# Replacements in a nanobody against a Collinsella SCP-2 family protein

The starting design was a nanobody that sat with CDR2 against a short helical stretch of its target, an SCP-2 sterol transfer family protein from Collinsella, while CDR3 reached across neighbouring strands to another helix.

Target: MRELFDARAVLFQSEDEGESLCIECAATREGGLAVLQESDGPLTLWCFEESPHRIETEVAPEDMGALLVHFRADNAGMLPAMLRMRFTGHESGQRIRRMLRGLQVPYRVYENAPVR

Starting nanobody: QVQLQESGGGLVQAGGSLRLSCAASGTDISRWYTGWYRQAPGKERELVAGINRRGSTYYADSVKGRFTISRDNAKNTVYLQMNSLKPEDTAVYYCAVGGRGSFLKYGSDAYWGQGTQVTVSS

Here is the predicted structure of the unmutated complex.
Amino acid sequence: MRELFDARAVLFQSEDEGESLCIECAATREGGLAVLQESDGPLTLWCFEESPHRIETEVAPEDMGALLVHFRADNAGMLPAMLRMRFTGHESGQRIRRMLRGLQVPYRVYENAPVR
Amino acid sequence: QVQLQESGGGLVQAGGSLRLSCAASGTDISRWYTGWYRQAPGKERELVAGINRRGSTYYADSVKGRFTISRDNAKNTVYLQMNSLKPEDTAVYYCAVGGRGSFLKYGSDAYWGQGTQVTVSS
Repeated sequence: MRELFDARAVLFQSEDEGESLCIECAATREGGLAVLQESDGPLTLWCFEESPHRIETEVAPEDMGALLVHFRADNAGMLPAMLRMRFTGHESGQRIRRMLRGLQVPYRVYENAPVR
Repeated sequence: QVQLQESGGGLVQAGGSLRLSCAASGTDISRWYTGWYRQAPGKERELVAGINRRGSTYYADSVKGRFTISRDNAKNTVYLQMNSLKPEDTAVYYCAVGGRGSFLKYGSDAYWGQGTQVTVSS
């Protein structure tokens, strides 16, 4: 079977008492990495005055080098599955950002997932 | 650098009161939410009360009517007034200040204090 590289992976998903959280990572078309966190529910609305609320961490394609070396990955498309093996749980986004800082990989965080 | 310091815990008889304080430095607590969480031995940490940037409050059902959260922006401090305390309120109480990427239910991606012990004897 030819494997379809699934350029995305769910790192954490929960739903409890009408409150949901999903953390997902994906390779971008351009060869970068995105980590998306979305929460939805009454506590989210109370806290951020909007629901759903989204946070996106992005690594630009030109900044991916050290990350690919660290995982011994041939391309960004391999990373989501590899990240899912190490980064699960509700703190996955924070833990990935900590790893990126330790590897000196630049990243940006967007609260409203803007086009960038 | 964000630092949070809880104080005000201690031993109290059932029916008594305590007031917890969470003094923050390195951030303006009015920008996001502050939550009080508690963790009893062998239990998962739970959100007890919160106050968001607009001053709107949240309380867990188990503490409604007995606990009051408040914030003093000038002192950069959040308080938890705990009245009518019960033995089941015994726990370490933590304050946490949310930031970008926080998820309230678990206190994900938040700055945490070191905690203060509250013990309620019968």

Numbering runs sequentially along each chain, without an antibody scheme. All structures and binding effects here were computed, and none was measured.

The binder's Y33, N52, S56, Y58 and L104 gathered around target W46, and its R54 formed a salt bridge with target E49. In CDR3, F103 and Y106 packed on target L21, while K105 paired with target D16. Each design was built on the best so far, the incumbent, and compared with it. Replacements always refer to the binder.

## S102T and D109G

With S102T and D109G in CDR3, computed binding went up. D109 had packed on target Q94, hydrogen-bonded to it through the backbone and paired with target R97; glycine only grazed target E91 and Q94. Residue 102 stayed marginal, and binder Y106 lost its packing on target L21. These contacts did not explain the gain, but the design became the incumbent.

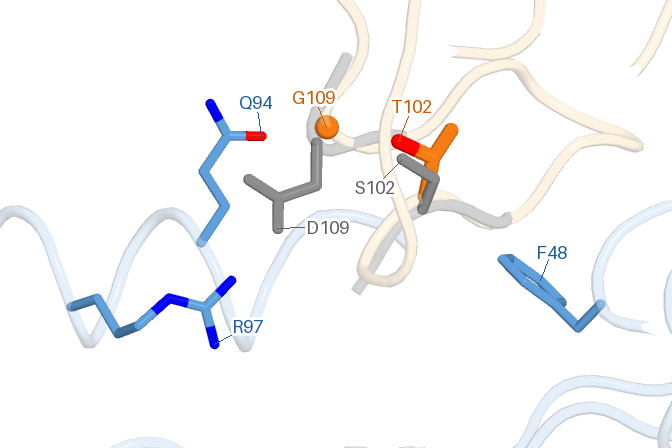
D109G and S102T near target F48, Q94 and R97, with old side chains gray, new ones orange and target residues blue. Dashes in these pictures mark polar contacts in a single prediction; the text follows the consensus of the predictions, so the two can differ.

## N52I and L104M

N52I and L104M raised computed binding, and both were kept. Isoleucine gave up asparagine's hydrogen bond to the backbone of target W46 but packed on both W46 and C47. At 104, packing moved from target C47 and F48 to W46 and C47. Binder G109 also gained a backbone hydrogen bond to target E91. Nonpolar side chains plausibly suited the tryptophan and cysteine, though neither replacement could be credited alone.

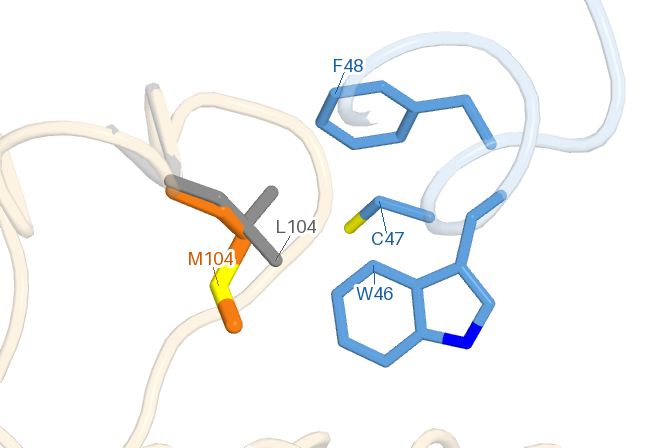
L104M beside target W46, C47 and F48.

## K105G and G109Y

K105G with G109Y left computed binding about level. The lysine had packed on target D16, E19 and L43 and paired with E17. In a shifted pose, G105 instead made a backbone hydrogen bond to target R97, while Y109 lost glycine's bond to target E91. Gains and losses elsewhere may have cancelled, and the incumbent stayed.

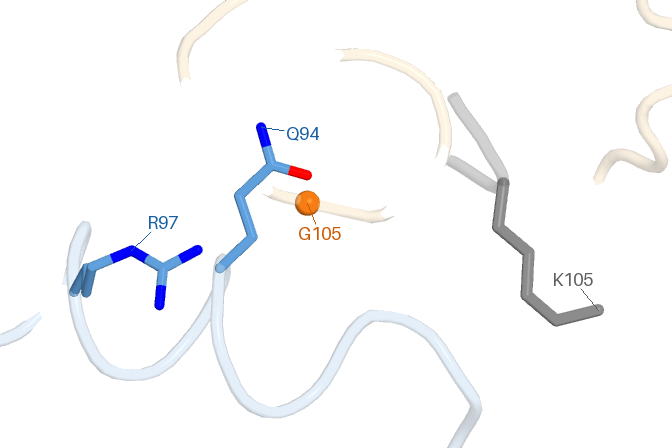
K105G with target Q94 and R97, the old binder laid onto the new pose.

## Y33R, G50S and R54K

Computed binding fell sharply with Y33R, G50S and R54K, and no reliable pose emerged. Y33 and G50 had only brushed target C47 and W46, whereas R54 had packed and paired with target E49. Lysine retains the charge but lacks arginine's flat, branched tip, one possible cost among these changes.

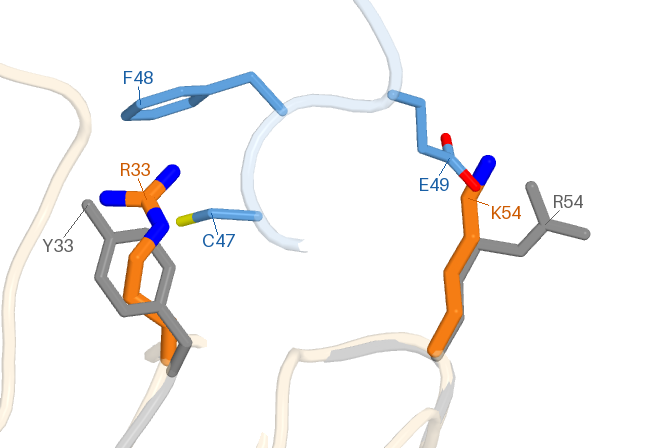
Y33R and R54K near target C47, F48 and E49, the variant laid onto the earlier pose.

## R100L and F103L

R100L and F103L sent computed binding far down, leaving the complex without a dependable model. R100 had packed on target F48 and formed a salt bridge with E111, and F103 had covered target E19, S20, L21 and S39. Leucine offers neither a charge nor a broad ring, so both sites may have suffered.

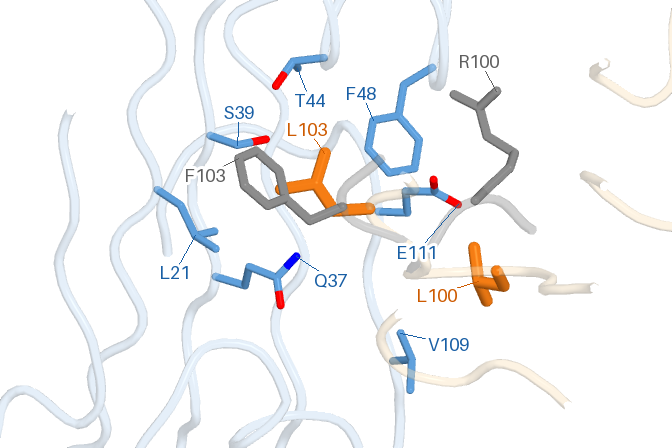
F103L and R100L with target L21, S39, F48 and E111.

## Y33P and S108R

A large drop in computed binding followed Y33P and S108R, with no convincing placement of the binder. S108 had hydrogen-bonded to target H90 and, through its backbone, Q94. Arginine may have been too long there, or proline may have distorted CDR1.

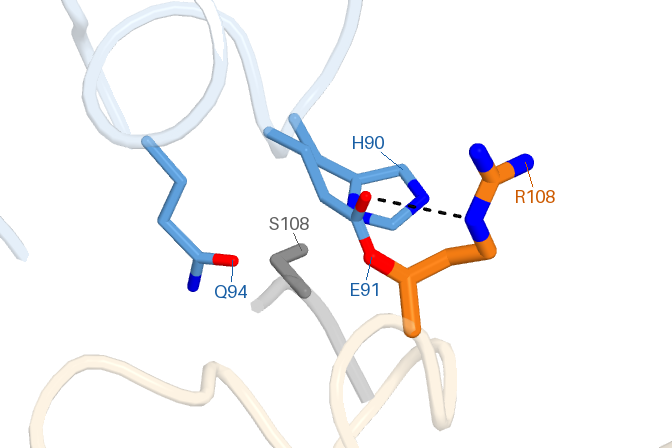
S108R beside target H90, E91 and Q94.

## G50L and R100N

G50L and R100N lowered computed binding steeply, and the pose became uncertain. Asparagine could not reproduce R100's salt bridge with target E111. Leucine also added bulk where glycine had lain at the edge of target W46, possibly crowding the base of CDR2.

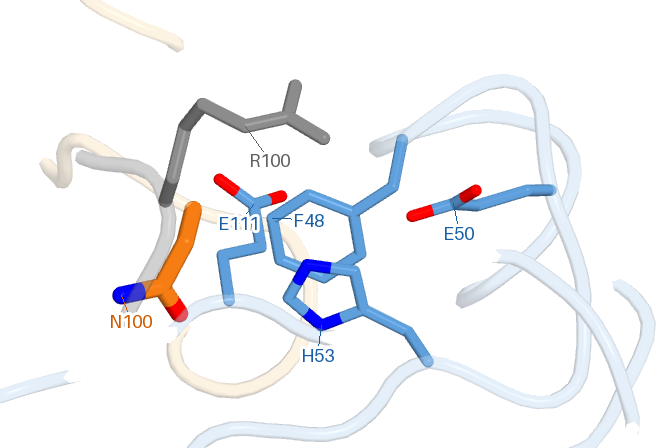
R100N near target F48 and E111, the variant laid onto the earlier pose.

## Y33N and F103Y

Computed binding rose with Y33N and F103Y, giving a new incumbent. Residue 33 still only skimmed target C47. Y103 kept the packing on target E19, L21 and S39, lost S20, added L43 and F48, and hydrogen-bonded to E19. A ring with a hydroxyl seemed suited to this greasy patch with an acidic rim, although the replacement was not tested alone. Elsewhere, binder I52 gained packing on target E49, while binder S56 lost a hydrogen bond to target W46.

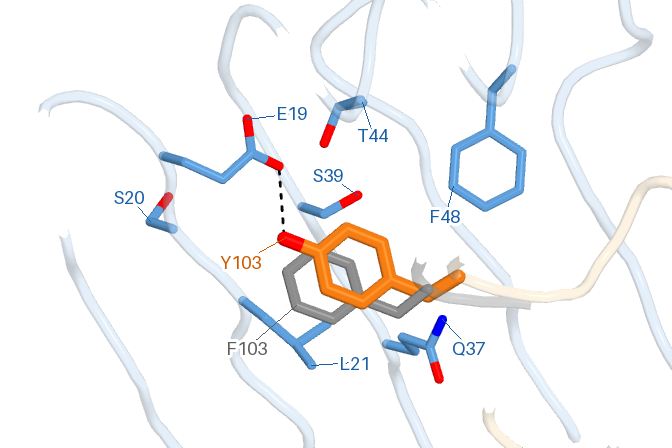
F103Y among target E19, L21, S39 and F48.

## T57D, Y58F and G107Q

Under T57D, Y58F and G107Q, computed binding went down heavily. F58 packed on target L43 and W46 as tyrosine had, and residues 57 and 107 remained peripheral, so local contacts explained little. The cost may have been indirect: binder I52 lost target C47, and binder S108 lost hydrogen bonds to target H90 and Q94.

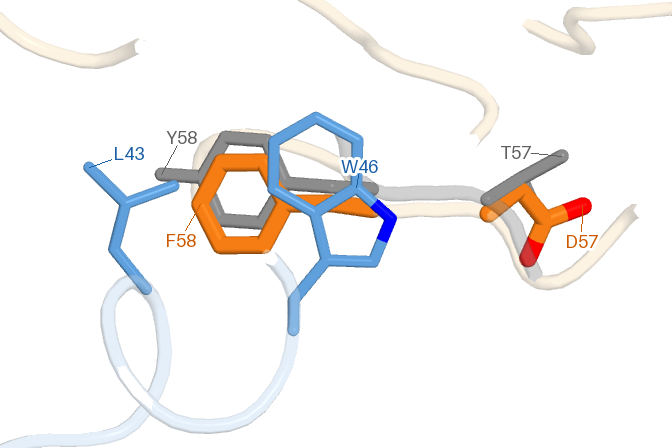
Y58F and T57D beside target L43 and W46.

## I51F, M104E and K105W

I51F, M104E and K105W brought a steep fall in computed binding and no trustworthy pose. I51 had scarcely met the target, but M104 had packed on target W46 and C47, an unpromising setting for a carboxylate. Tryptophan also removed K105's salt bridge to target D16, though lysine had been dispensable in the earlier, shifted pose.

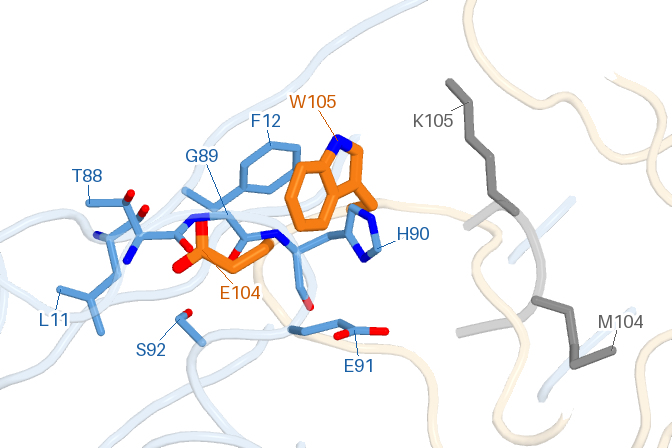
K105W and M104E with target F12, H90 and E91, the variant laid onto the earlier pose.

## I52E, Y58F and G109L

Combining I52E, Y58F and G109L drove computed binding far lower, without a settled pose. I52 had packed on target W46, C47 and E49, so glutamate would bring charge to a nonpolar contact beside another acid. Y58 had lain on target L43 and W46, and G109 had bonded to target E91 through its backbone; either change could have added to the loss.

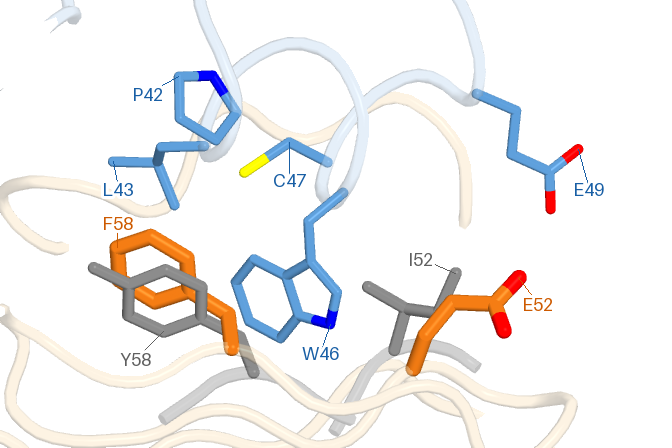
I52E and Y58F near target L43, W46, C47 and E49.

## R54W and Y106T

With R54W and Y106T, computed binding dropped greatly and the binder could not be placed with confidence. Tryptophan could not replace R54's salt bridge to target E49. Threonine was probably too short to mimic Y106, which had packed on target F12, L21 and H90 and hydrogen-bonded to S14.

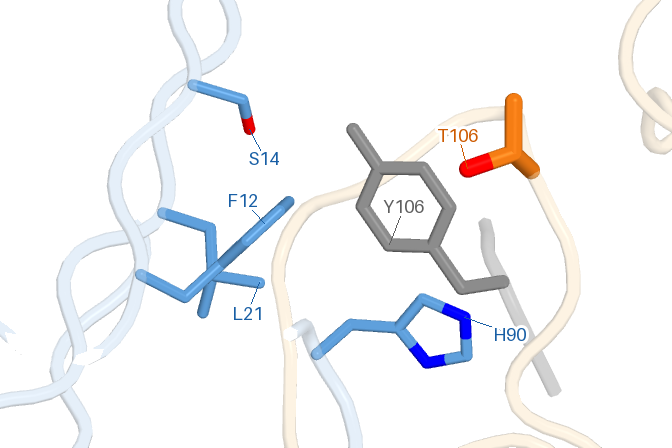
Y106T with target F12, S14, L21 and H90, the variant laid onto the earlier pose.

## S56H and S108K

S56H and S108K cut computed binding severely, and no credible pose remained. S56 had made a backbone hydrogen bond to target W46, and S108 had bonded to target H90 and Q94. Larger residues may have disrupted these close approaches. Like arginine before it, lysine put a long cation at 108, but again alongside another replacement.

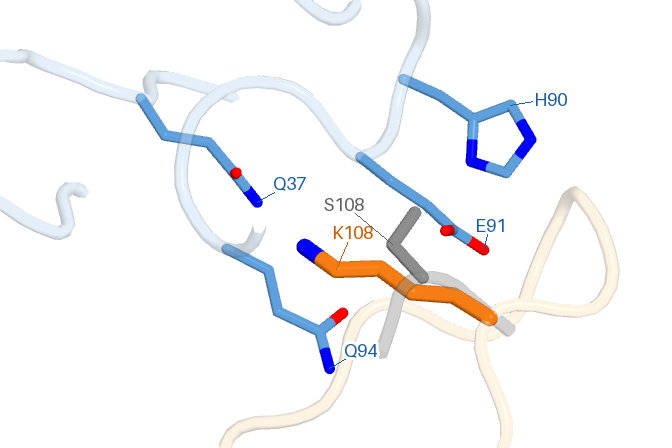
S108K near target H90, E91 and Q94.

## D28T, G101Y and S108D

D28T, G101Y and S108D moved computed binding up, and all were carried forward. Residue 28 had no stable target contact in either form. Where G101 had made only glancing contacts, tyrosine packed on target V109 and E111 and hydrogen-bonded to the V109 backbone. D108 kept a hydrogen bond to target H90 and packed on H90 and E91, but lost the bond to Q94 and sat near E91's like charge. Binder Y106 lost target F12 and S14. The new ring at 101 was a plausible, though unisolated, source of the gain.

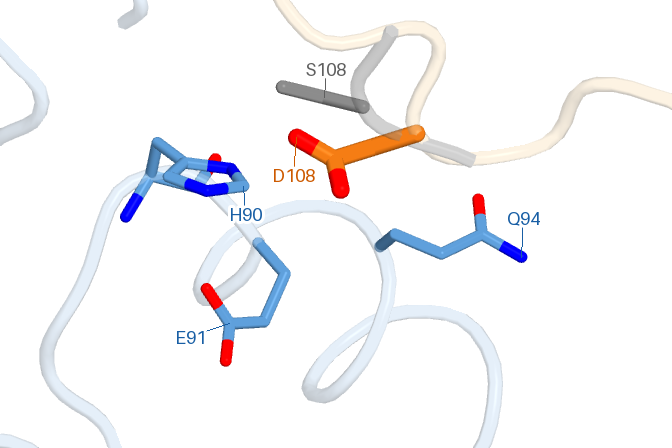
S108D beside target H90, E91 and Q94.

## G50V and I52F

Computed binding went far down with G50V and I52F, which yielded no reliable pose. I52 had fitted against target W46, C47 and E49, with G50 at the fringe of W46. Both replacements were nonpolar but larger, suggesting that space here was limited.

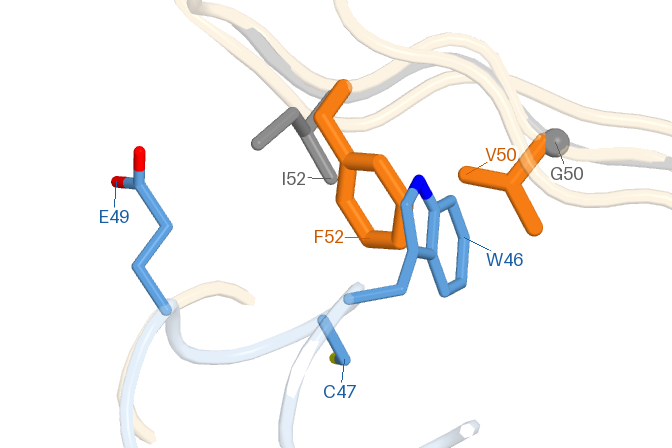
I52F and G50V near target W46, C47 and E49, the variant laid onto the earlier pose.

## M104P and G109N

M104P and G109N produced a large decline in computed binding. Proline retained methionine's packing on target W46 and C47 and added L43, while N109 lost glycine's faint contact with target Q94. Binder Y106 even regained target F12 and S14. The contacts did not account for the decline; restricting the CDR3 backbone may have mattered.

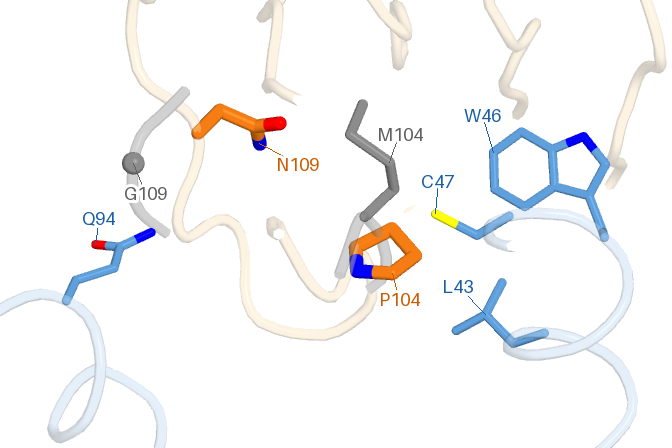
M104P and G109N with target L43, W46, C47 and Q94.

## G50P, I51Y and R100N

After G50P, I51Y and R100N, computed binding was far lower and the pose unresolved. G50 and I51 had hardly touched target W46, so their replacements may have disturbed the nanobody's own fold. Asparagine again removed the charge that R100 had offered target E111.

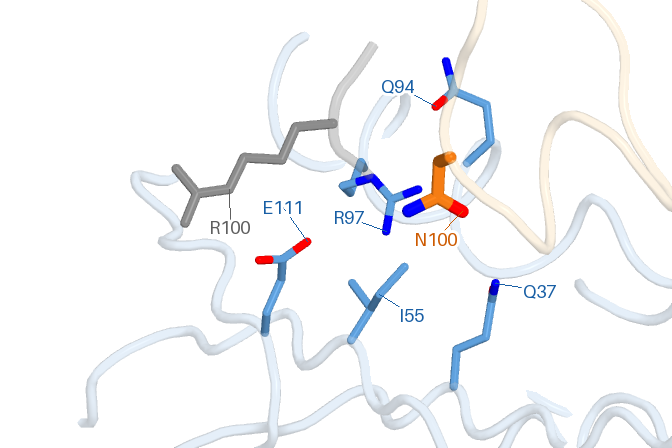
R100N with target Q37, I55 and E111, the variant laid onto the earlier pose.

## What this target wants from a binder

The best design overall carried D28T, Y33N, N52I, G101Y, S102T, F103Y, L104M, S108D and D109G. Its computed binding was far above the start's, with a confidently predicted interface.

Final nanobody: QVQLQESGGGLVQAGGSLRLSCAASGTTISRWNTGWYRQAPGKERELVAGIIRRGSTYYADSVKGRFTISRDNAKNTVYLQMNSLKPEDTAVYYCAVGGRYTYMKYGDGAYWGQGTQVTVSS

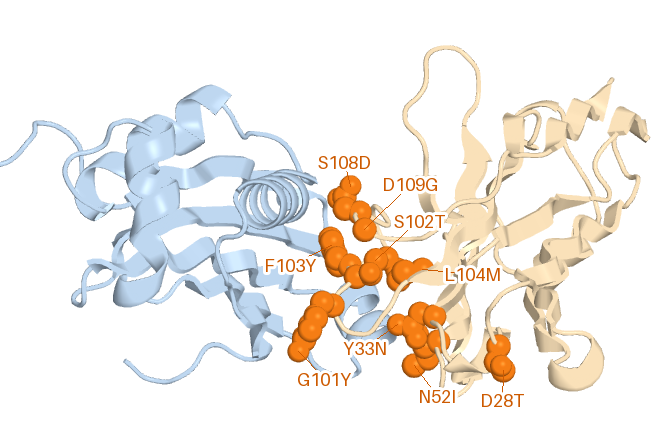
The whole final complex, with the target pale blue, the binder pale orange and side chains that differ from the start as orange spheres.

The predictions favored covering target W46 and its neighbours with the binder's I52, M104 and Y58, while S56 supplied a backbone hydrogen bond. In CDR3 they favored aromatic rings: Y103 between target L21 and F48, bonding to E19; Y101 on target V109; and Y106 on target L21 and H90. Positive side chains met the surrounding acids, with binder R54, R100 and K105 pairing with target E49, E111 and D16 respectively. A short polar residue suited binder position 108, against target H90.

Because replacements always came in groups, the warnings remain inferences. The predictions argued against enlarging binder G50 or I51, replacing R54 or R100, shrinking the rings at 103 or 106, putting acids at 52 or 104, and placing long cations at 108. They also favored keeping methionine over proline at 104, tyrosine over phenylalanine at 58, and glycine at 109.